Mutating a minibinder against TolC

The target is the type I secretion protein TolC from Mycobacteriaceae.

Target sequence: MTSAEKTNSTDHRSVELSDDEYVAQTEGAIAHWRARHRAFMDAVDRIEVDPVDPDVYARFDSNGTLVEFEVTDKALRTYTNTELEELIRNVLEETRSRAAAELFGLHAKYLQPNAANFDPDIVGEPYIVPPPI

Starting binder: MISESLKEQLEFLEKQKEPVEARLQKIEETADDEDDEEKERRAKLLEKLISKLRDVIEEFQSQLEQ

Computed backbone of the complex, before any changes:
């Protein structure tokens, strides 16, 4: 059969494969992994987090680094130093938490083998299961 | 958080080099019945695969540095 019949397995056991089969399988897995990674990174670049407060704003990059921070003049006039410190702490903690939750969802969505948006027509079928986080 | 995900992906890819290298070494050690041209062809396929893995690893490493 050679007659185009394929095994219905996403994982060929590497010890038993010919070198030709192993190379073809591994090249497919690499291409698939690169496509999933590219889709994941594109989605990460589009993360937007709902604002926590109208007067204190924070934005974190995908590495968790604070890259924007703004306090309105209104907040500076409204709060004592102690109140403003607590507001800032709360905004930073909650904004970081929301961003992390979005990132975790994207990791599950794109990098888990059973992801709902896994599309083999776009990314190919995996020969090697991606590692879990 | 993204850097941890990329590090796990890199570790996975680095580990994929080991079975490729093991297959390449096995060609040199055990295929007495095969002619030398076939052994050389298979070795070149595996060497090309190692090169592709290296290229992907470098791509992911460059993203980790952003």
């Amino acid at each position: 059969m050679t007659s185009a019949e394929k095994t219905n397995s996403t994982d060929h056991r590497s010890v038993e494969l010919s070198d030709d089969e192993y190379v073809a399988q591994t090249e497919g897995a690499i291409a698939h992994w690169r496509a999933r990674h590219r889709a994941f990174m594109d989605a990460v670049d589009r993360i937007e987090v709902d604002p926590v407060d109208p007067d204190v704003y924070a934005r974190f990059d995908s590495n968790g680094t604070l890259v924007e921070f703004e306090v309105t003049d209104k907040a500076l006039r409204t709060y004592t130093n102690t109140e403003l410190e607590e507001l800032i702490r709360n905004v930073l903690e909650e904004t970081r938490s929301r961003a992390a939750a979005e990132l975790f969802g994207l990791h599950a969505k794109y990098l888990q083998p059973n992801a709902a948006n896994f599309d083999p027509d776009i990314v190919g079928e995996p020969y090697i299961v991606p590692p879990p986080i | 958080m993204i850097s941890e995900s990329l590090k796990e992906q890199l570790e996975f890819l680095e580990k994929q080099k080991e079975p490729v290298e093991a297959r390449l070494q096995k060609i040199e050690e055990t295929a007495d019945d095969e002619d030398d041209e076939e052994k050389e062809r298979r070795a070149k396929l595996l060497e090309k695969l190692i090169s592709k893995l290296r290229d992907v690893i470098e791509e992911f490493q460059s993203q980790l540095e952003q």

Every structure and binding outcome here comes from computation, not experiment.

1. On the binder's second helix, Glu59 forms a salt bridge with target Arg34, and Phe60 rests against target His37. Is E59M+F60Y predicted to bind more strongly? No, it appears comparable, so the starting binder remains the working design. Tyr60 keeps its contact, while Met59 lies along Arg34 and His37, perhaps offsetting the lost charge pair.

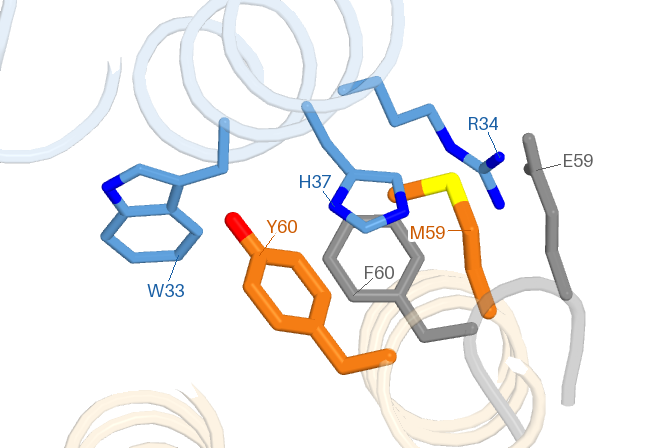
E59M+F60Y beside target Trp33, Arg34 and His37, with old side chains gray, new ones orange and target residues blue. These views use one predicted model apiece and draw its polar contacts as dashes; the text follows the consensus of the predictions, so the two can differ.

2. Binder Gln16, on the first helix, grazes target Tyr22; Lys52 pairs with target Glu27, and Gln63 hydrogen-bonds to target His37. Would you expect Q16I+K52T+Q63D to bind more strongly or weakly? More strongly, by prediction, and it becomes the working design. Ile16 reaches target Pro130, and Asp63 keeps the hydrogen bond while adding target Met41. The extra packing may outweigh the lost salt bridge, though no single mutation can be credited.

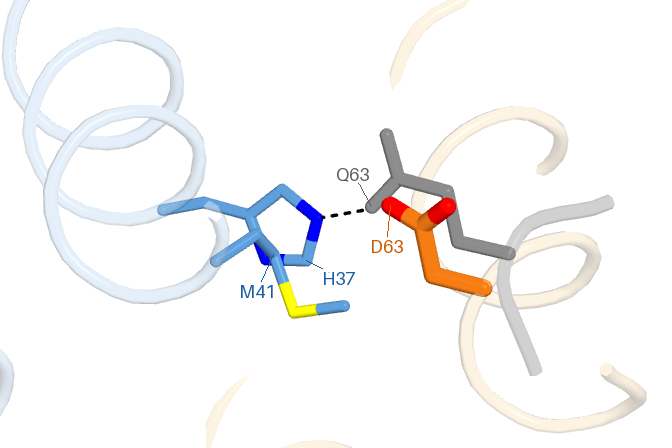
Q63D with target His37 and Met41.

3. Binder Ile2 nestles among target Phe40, Met41, Val44 and Ser62, while Arg23 and Arg41 pair with target Asp19 and Asp20. True or false: I2L+R23W+R41F binds about as well as the working design? False; predicted binding is weaker. Leu2 misses Val44, and the aromatic rings cannot form salt bridges, which probably matters beside this acidic patch.

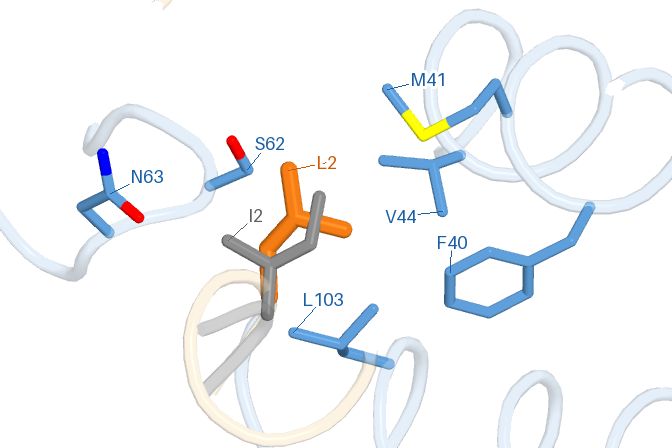
I2L amid target Phe40, Met41, Val44 and Ser62.

4. Binder Met1 skims target Asn63 and Leu103, and Leu46 touches target Tyr22 and Val23. How does M1S+L46Y compare with the working design? It is predicted to bind more tightly, and we carry it forward. Tyr46 retains both contacts and hydrogen-bonds to target Asp19, plausibly suiting a spot where nonpolar and acidic surfaces meet. Ser1 also settles against Asn63, and binder Ser3 gains a hydrogen bond there.

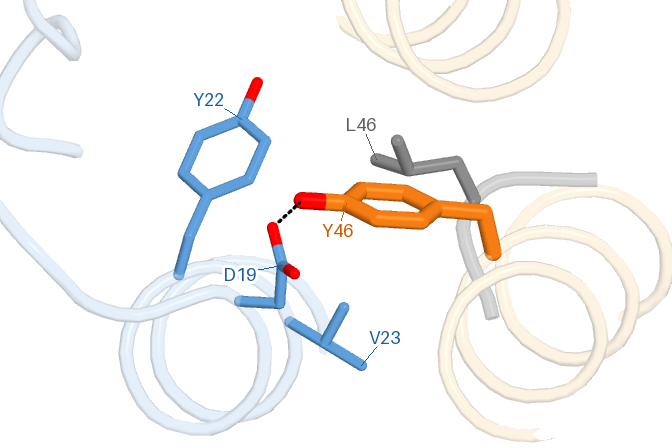
L46Y with target Asp19, Tyr22 and Val23.

5. Binder Leu45 lies against target Asp19 and Asp20, and Glu59 now pairs with both target Arg34 and Arg38. What does L45I+E59D do to recognition? Predicted recognition suffers. Ile45 makes only glancing contact and the shorter Asp59 reaches only Arg34, suggesting that shape and reach matter even when chemical class is preserved.

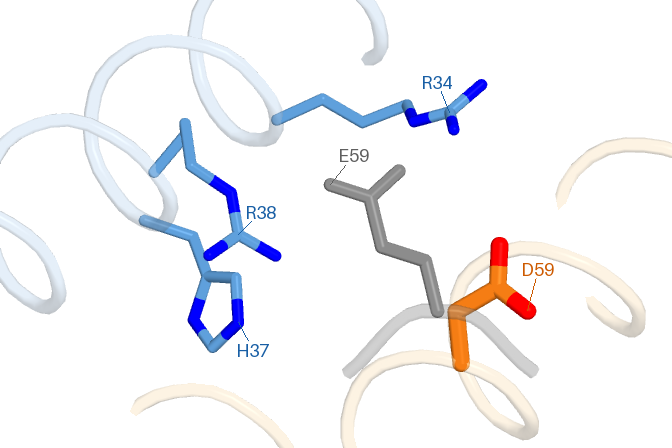
E59D near target Arg34, His37 and Arg38.

6. Besides its nonpolar contacts, binder Ile2 makes a backbone hydrogen bond with target Ser62; Phe12 touches target Trp33, and Glu59 bridges the two arginines. Is I2Y+F12Y+E59A predicted to bind more strongly? No, far more weakly. Tyr12 adds target Pro130, but Tyr2 loses target Val44 and Ser62, perhaps through its bulk, and Ala59 forfeits both salt bridges.

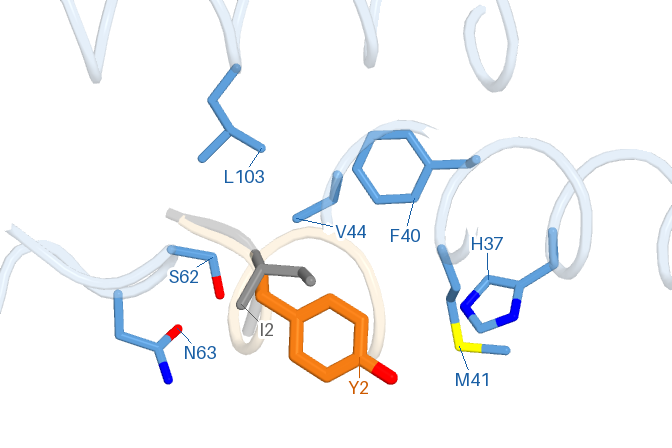
I2Y near target Phe40, Met41, Val44 and Ser62.

7. Midway along the second helix, binder Leu49 covers target Val23, Thr26 and Glu27, and Leu53 meets target Ile30. Would L49F+L53Q make a stronger or weaker binder? Much weaker, the prediction says. Phe49 exchanges Val23 for Ile30, and polar Gln53 disengages, probably disrupting a close nonpolar fit.

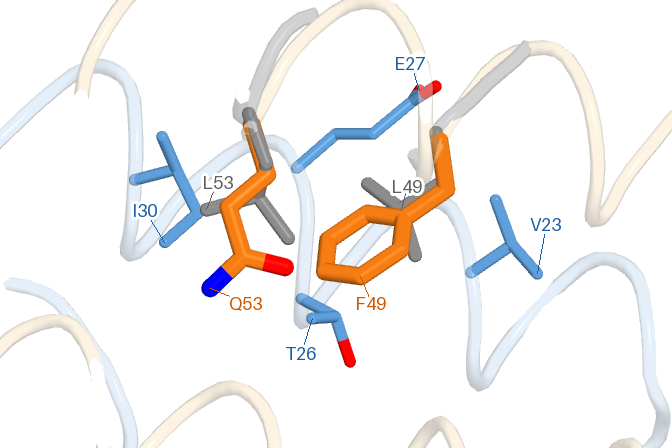
L49F+L53Q facing target Val23, Thr26, Glu27 and Ile30.

8. Binder Tyr46 hydrogen-bonds to target Asp19, whereas Lys48 has no lasting target partner. True or false: Y46F+K48I leaves binding about equal? False; it is predicted to bind worse. Phe46 keeps the ring contacts without the hydrogen bond, and Ile48 stays clear of the target. The missing hydroxyl is the likelier cause, although it is not tested alone.

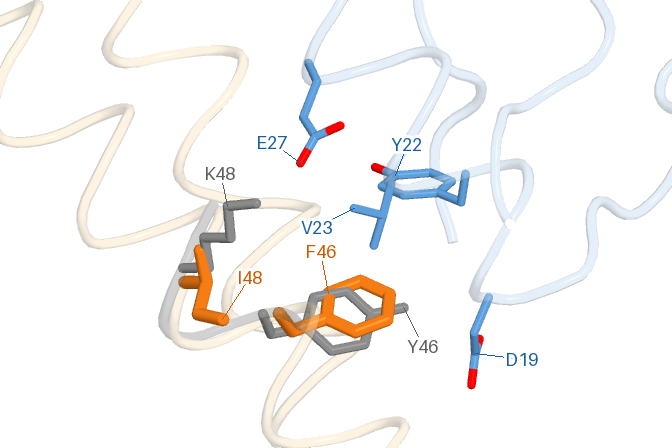
Y46F+K48I with target Asp19, Tyr22, Val23 and Glu27.

9. Return to binder Leu49, over target Val23, Thr26 and Glu27, and Glu59, beside target Arg34 and Arg38. How does L49H+E59P compare? Its predicted binding is far weaker, and the binder cannot be placed reliably enough to read contacts. Histidine brings polarity to a largely nonpolar site, while proline removes a charge and may distort the helix.

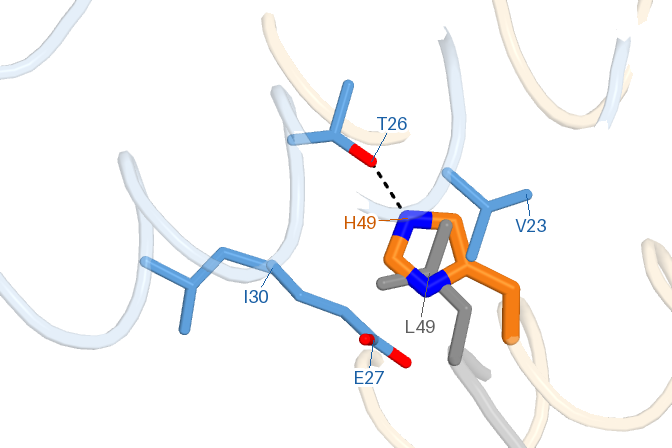
L49H with target Val23, Thr26, Glu27 and Ile30.

10. Binder Gln9 touches target Leu111, Phe12 touches target Trp33, and Tyr46 bonds to target Asp19. How does Q9M+F12M+Y46D affect recognition? It declines in the prediction. Met9 adds target His37 and Phe40, and Met12 holds Trp33, but Asp46 gives up nearly all the tyrosine's contacts. An acid near Asp19 is probably unwelcome, and hydrogen bonds at the binder's N-terminus also disappear.

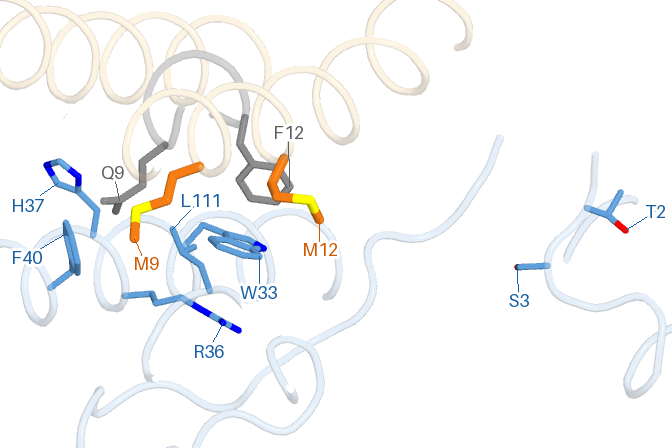
Q9M+F12M near target Trp33, His37, Phe40 and Leu111.

11. Binder Ser5 touches target Phe40 and hydrogen-bonds to target His107, while Leu53 meets target Ile30. Is S5I+L53F predicted to bind more strongly? Yes, and it becomes the working design. Ile5 trades the hydrogen bond for packing against Phe40, His107 and target Leu103, and Phe53 spans Ile30 and target Thr26. Both plausibly bury more nonpolar surface.

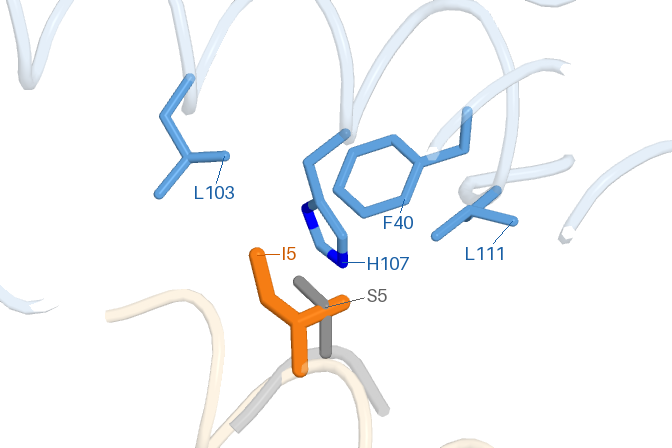
S5I with target Phe40, Leu103, His107 and Leu111.

12. Binder Ile2 reaches target Val44, among others, and Val56 sits against target Ile30 and Arg34. Would you call I2L+V56F stronger or weaker? Weaker, as modelled. Leu2 swaps Val44 for target Leu103. Phe56 adds target Trp33 and His37, but binder Phe60 loses Arg34, hinting that the new ring crowds its neighbours.

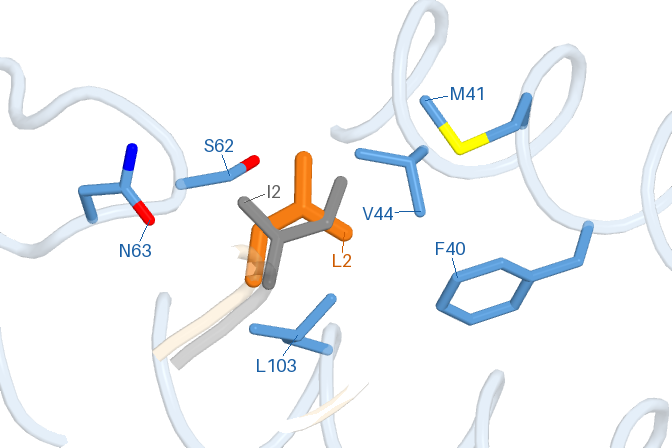
I2L with target Phe40, Met41, Val44 and Leu103.

13. Binder Ile2 occupies the same site by target Phe40 and Val44, while Ser51 makes no persistent target contact. True or false: I2L+S51A binds about as well as the working design? True, by prediction, and the working design stands. Leu2 again exchanges Val44 for Leu103, and Ala51 remains uninvolved. Leucine seems tolerated, which points to Phe56 in the previous mutant.

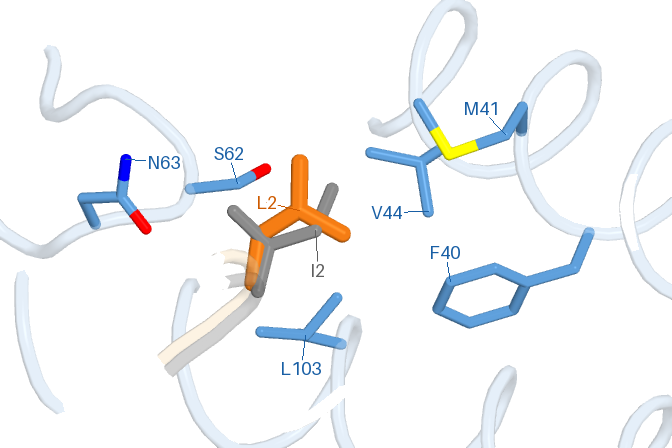
I2L near target Phe40, Val44, Ser62 and Leu103.

14. Binder Leu13 has no regular target partner, and Val56 touches target Ile30 and Arg34. How does L13E+V56F compare? It is predicted to bind far more weakly. Glu13 meets target Trp33 and Phe56 again spreads out, but binder Thr52, Phe53 and Phe60 each lose a contact. Crowding may recur, and replacing Leu13 with a charge could also unsettle the binder's own fold.

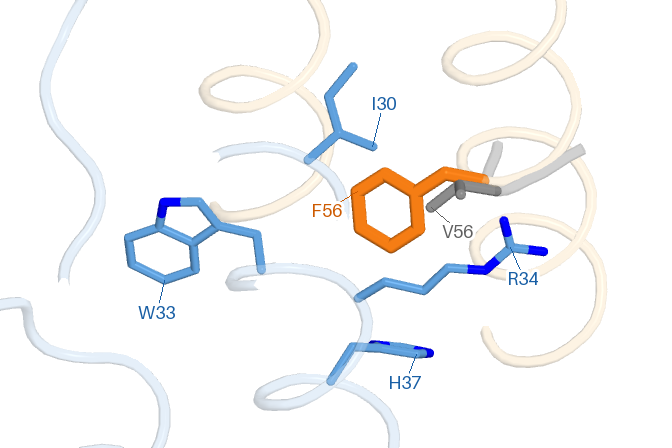
V56F among target Ile30, Trp33, Arg34 and His37.

15. Binder Phe12 leans on target Trp33, Arg41 pairs with target Asp20, and Leu49 covers target Val23, Thr26 and Glu27. What happens to recognition with F12Q+R41Y+L49K? It is predicted to suffer greatly. Gln12 leaves Trp33, and Tyr41 only brushes Asp20. Lys49 gains a salt bridge with Glu27, which apparently cannot repay those losses and the possible cost of partly burying a charge.

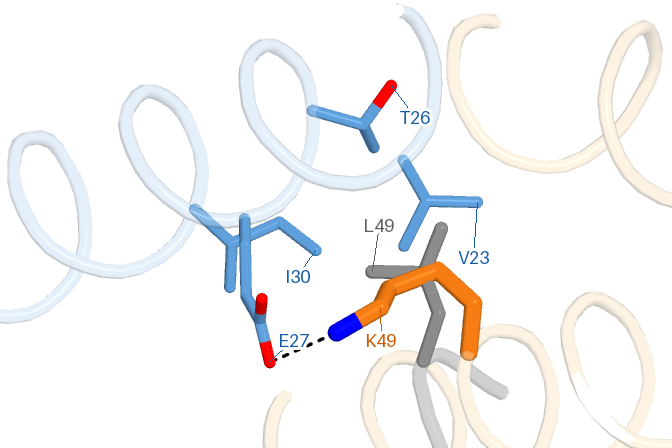
L49K with target Val23, Thr26, Glu27 and Ile30.

16. Binder Lys15 stays off the target, while Ile2 contacts target Phe40, Met41 and Val44. Is I2L+K15A predicted to bind more strongly? No, it looks comparable and is not adopted. Leu2 preserves the backbone hydrogen bonds to target Ser62 and Asn63, and Ala15 has no interface role, so probably little is disturbed.

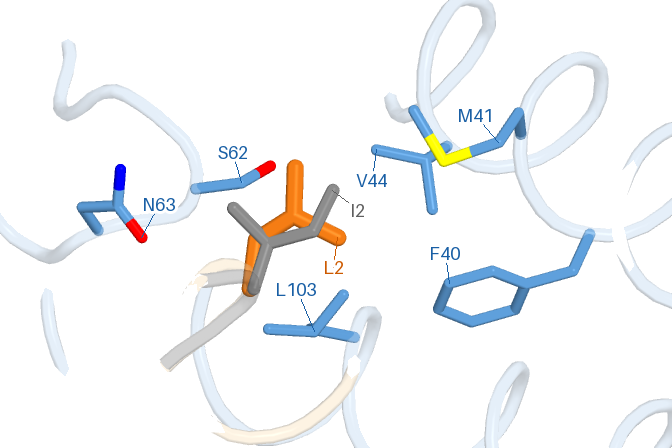
I2L beside target Phe40, Met41, Ser62 and Asn63.

17. Binder Ile2 and Ile5 share target Phe40, with Ile5 also touching target Leu103 and His107. Would I2L+I5W be stronger or weaker? Neither, in the prediction, so we keep the working design. Trp5 adds target Phe104, but binder Leu6, Gln9 and Thr52 lose contacts, and the changes may simply cancel.

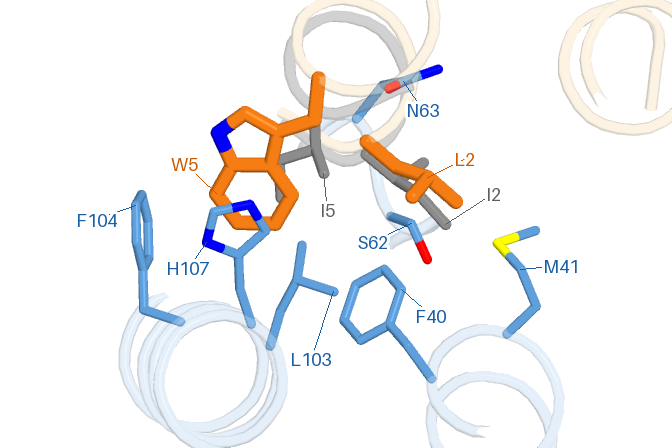
I2L+I5W with target Phe40, Leu103, Phe104 and His107.

18. Along the second helix, binder Leu45 meets target Asp19 and Asp20, Leu49 lies over target Val23, Thr26 and Glu27, and Val56 meets target Ile30 and Arg34. True or false: L45F+L49V+V56L binds about equally well? False; predicted binding is far worse. Val49 and Leu56 keep their partners, but Phe45 hardly engages, and binder Arg41 loses its salt bridge. The resized side chains may seat the helix poorly, though the contacts do not fully explain so large a drop.

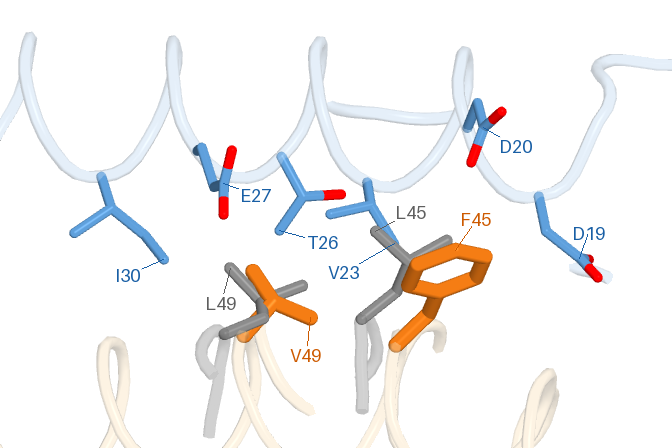
L45F+L49V facing target Asp19, Asp20, Val23, Thr26 and Glu27.

19. Binder Ile16 touches target Pro130, and Arg41 pairs with target Asp20. How does I16L+R41P compare with the working design? It is predicted to bind about as well and is not kept. Leu16 retains Pro130, while Pro41 drops the salt bridge. That bridge therefore seems dispensable, and is unlikely to explain earlier setbacks by itself.

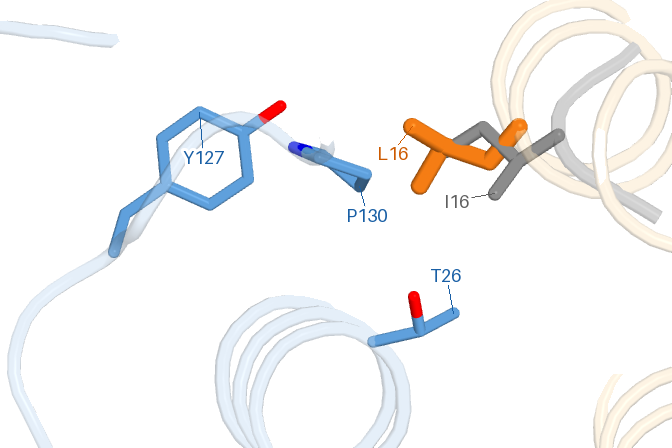
I16L near target Thr26, Tyr127 and Pro130.

The best design is mutant 11, which carries M1S+S5I+Q16I+L46Y+K52T+L53F+Q63D and is predicted to bind far better than the starting binder.

Final sequence: SISEILKEQLEFLEKIKEPVEARLQKIEETADDEDDEEKERRAKLYEKLISTFRDVIEEFQSDLEQ

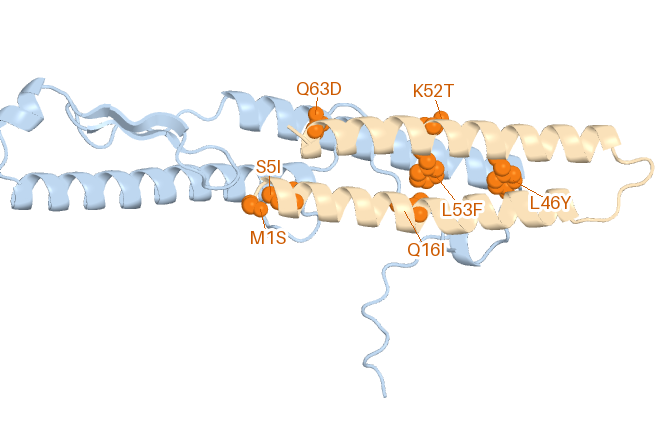
The final complex, with the target pale blue, the binder pale orange and side chains changed from the start as orange spheres.

What does this target want? On the binder's first helix, the predictions favor isoleucine or leucine at position 2, by target Phe40 and Met41, with its backbone bonded to target Ser62. They favor isoleucine or tryptophan at 5, by target Leu103 and His107, a nonpolar side chain at 12 against target Trp33, and an aliphatic one at 16 against target Pro130.

On the second helix, they favor tyrosine at 46 to bond with target Asp19, leucines at 45 and 49, phenylalanine at 53 over target Ile30, and compact valine at 56. Position 59 seems to need a long side chain to reach target Arg34, with glutamate also pairing with Arg38, while aspartate at 63 bonds to target His37.

The predictions discourage tyrosine at 2, losing the hydroxyl at 46, replacing Leu45 or Leu49, a polar residue at 53, extra bulk at 56 and a short side chain at 59. Because these mutations came in combinations, each preference is an inference.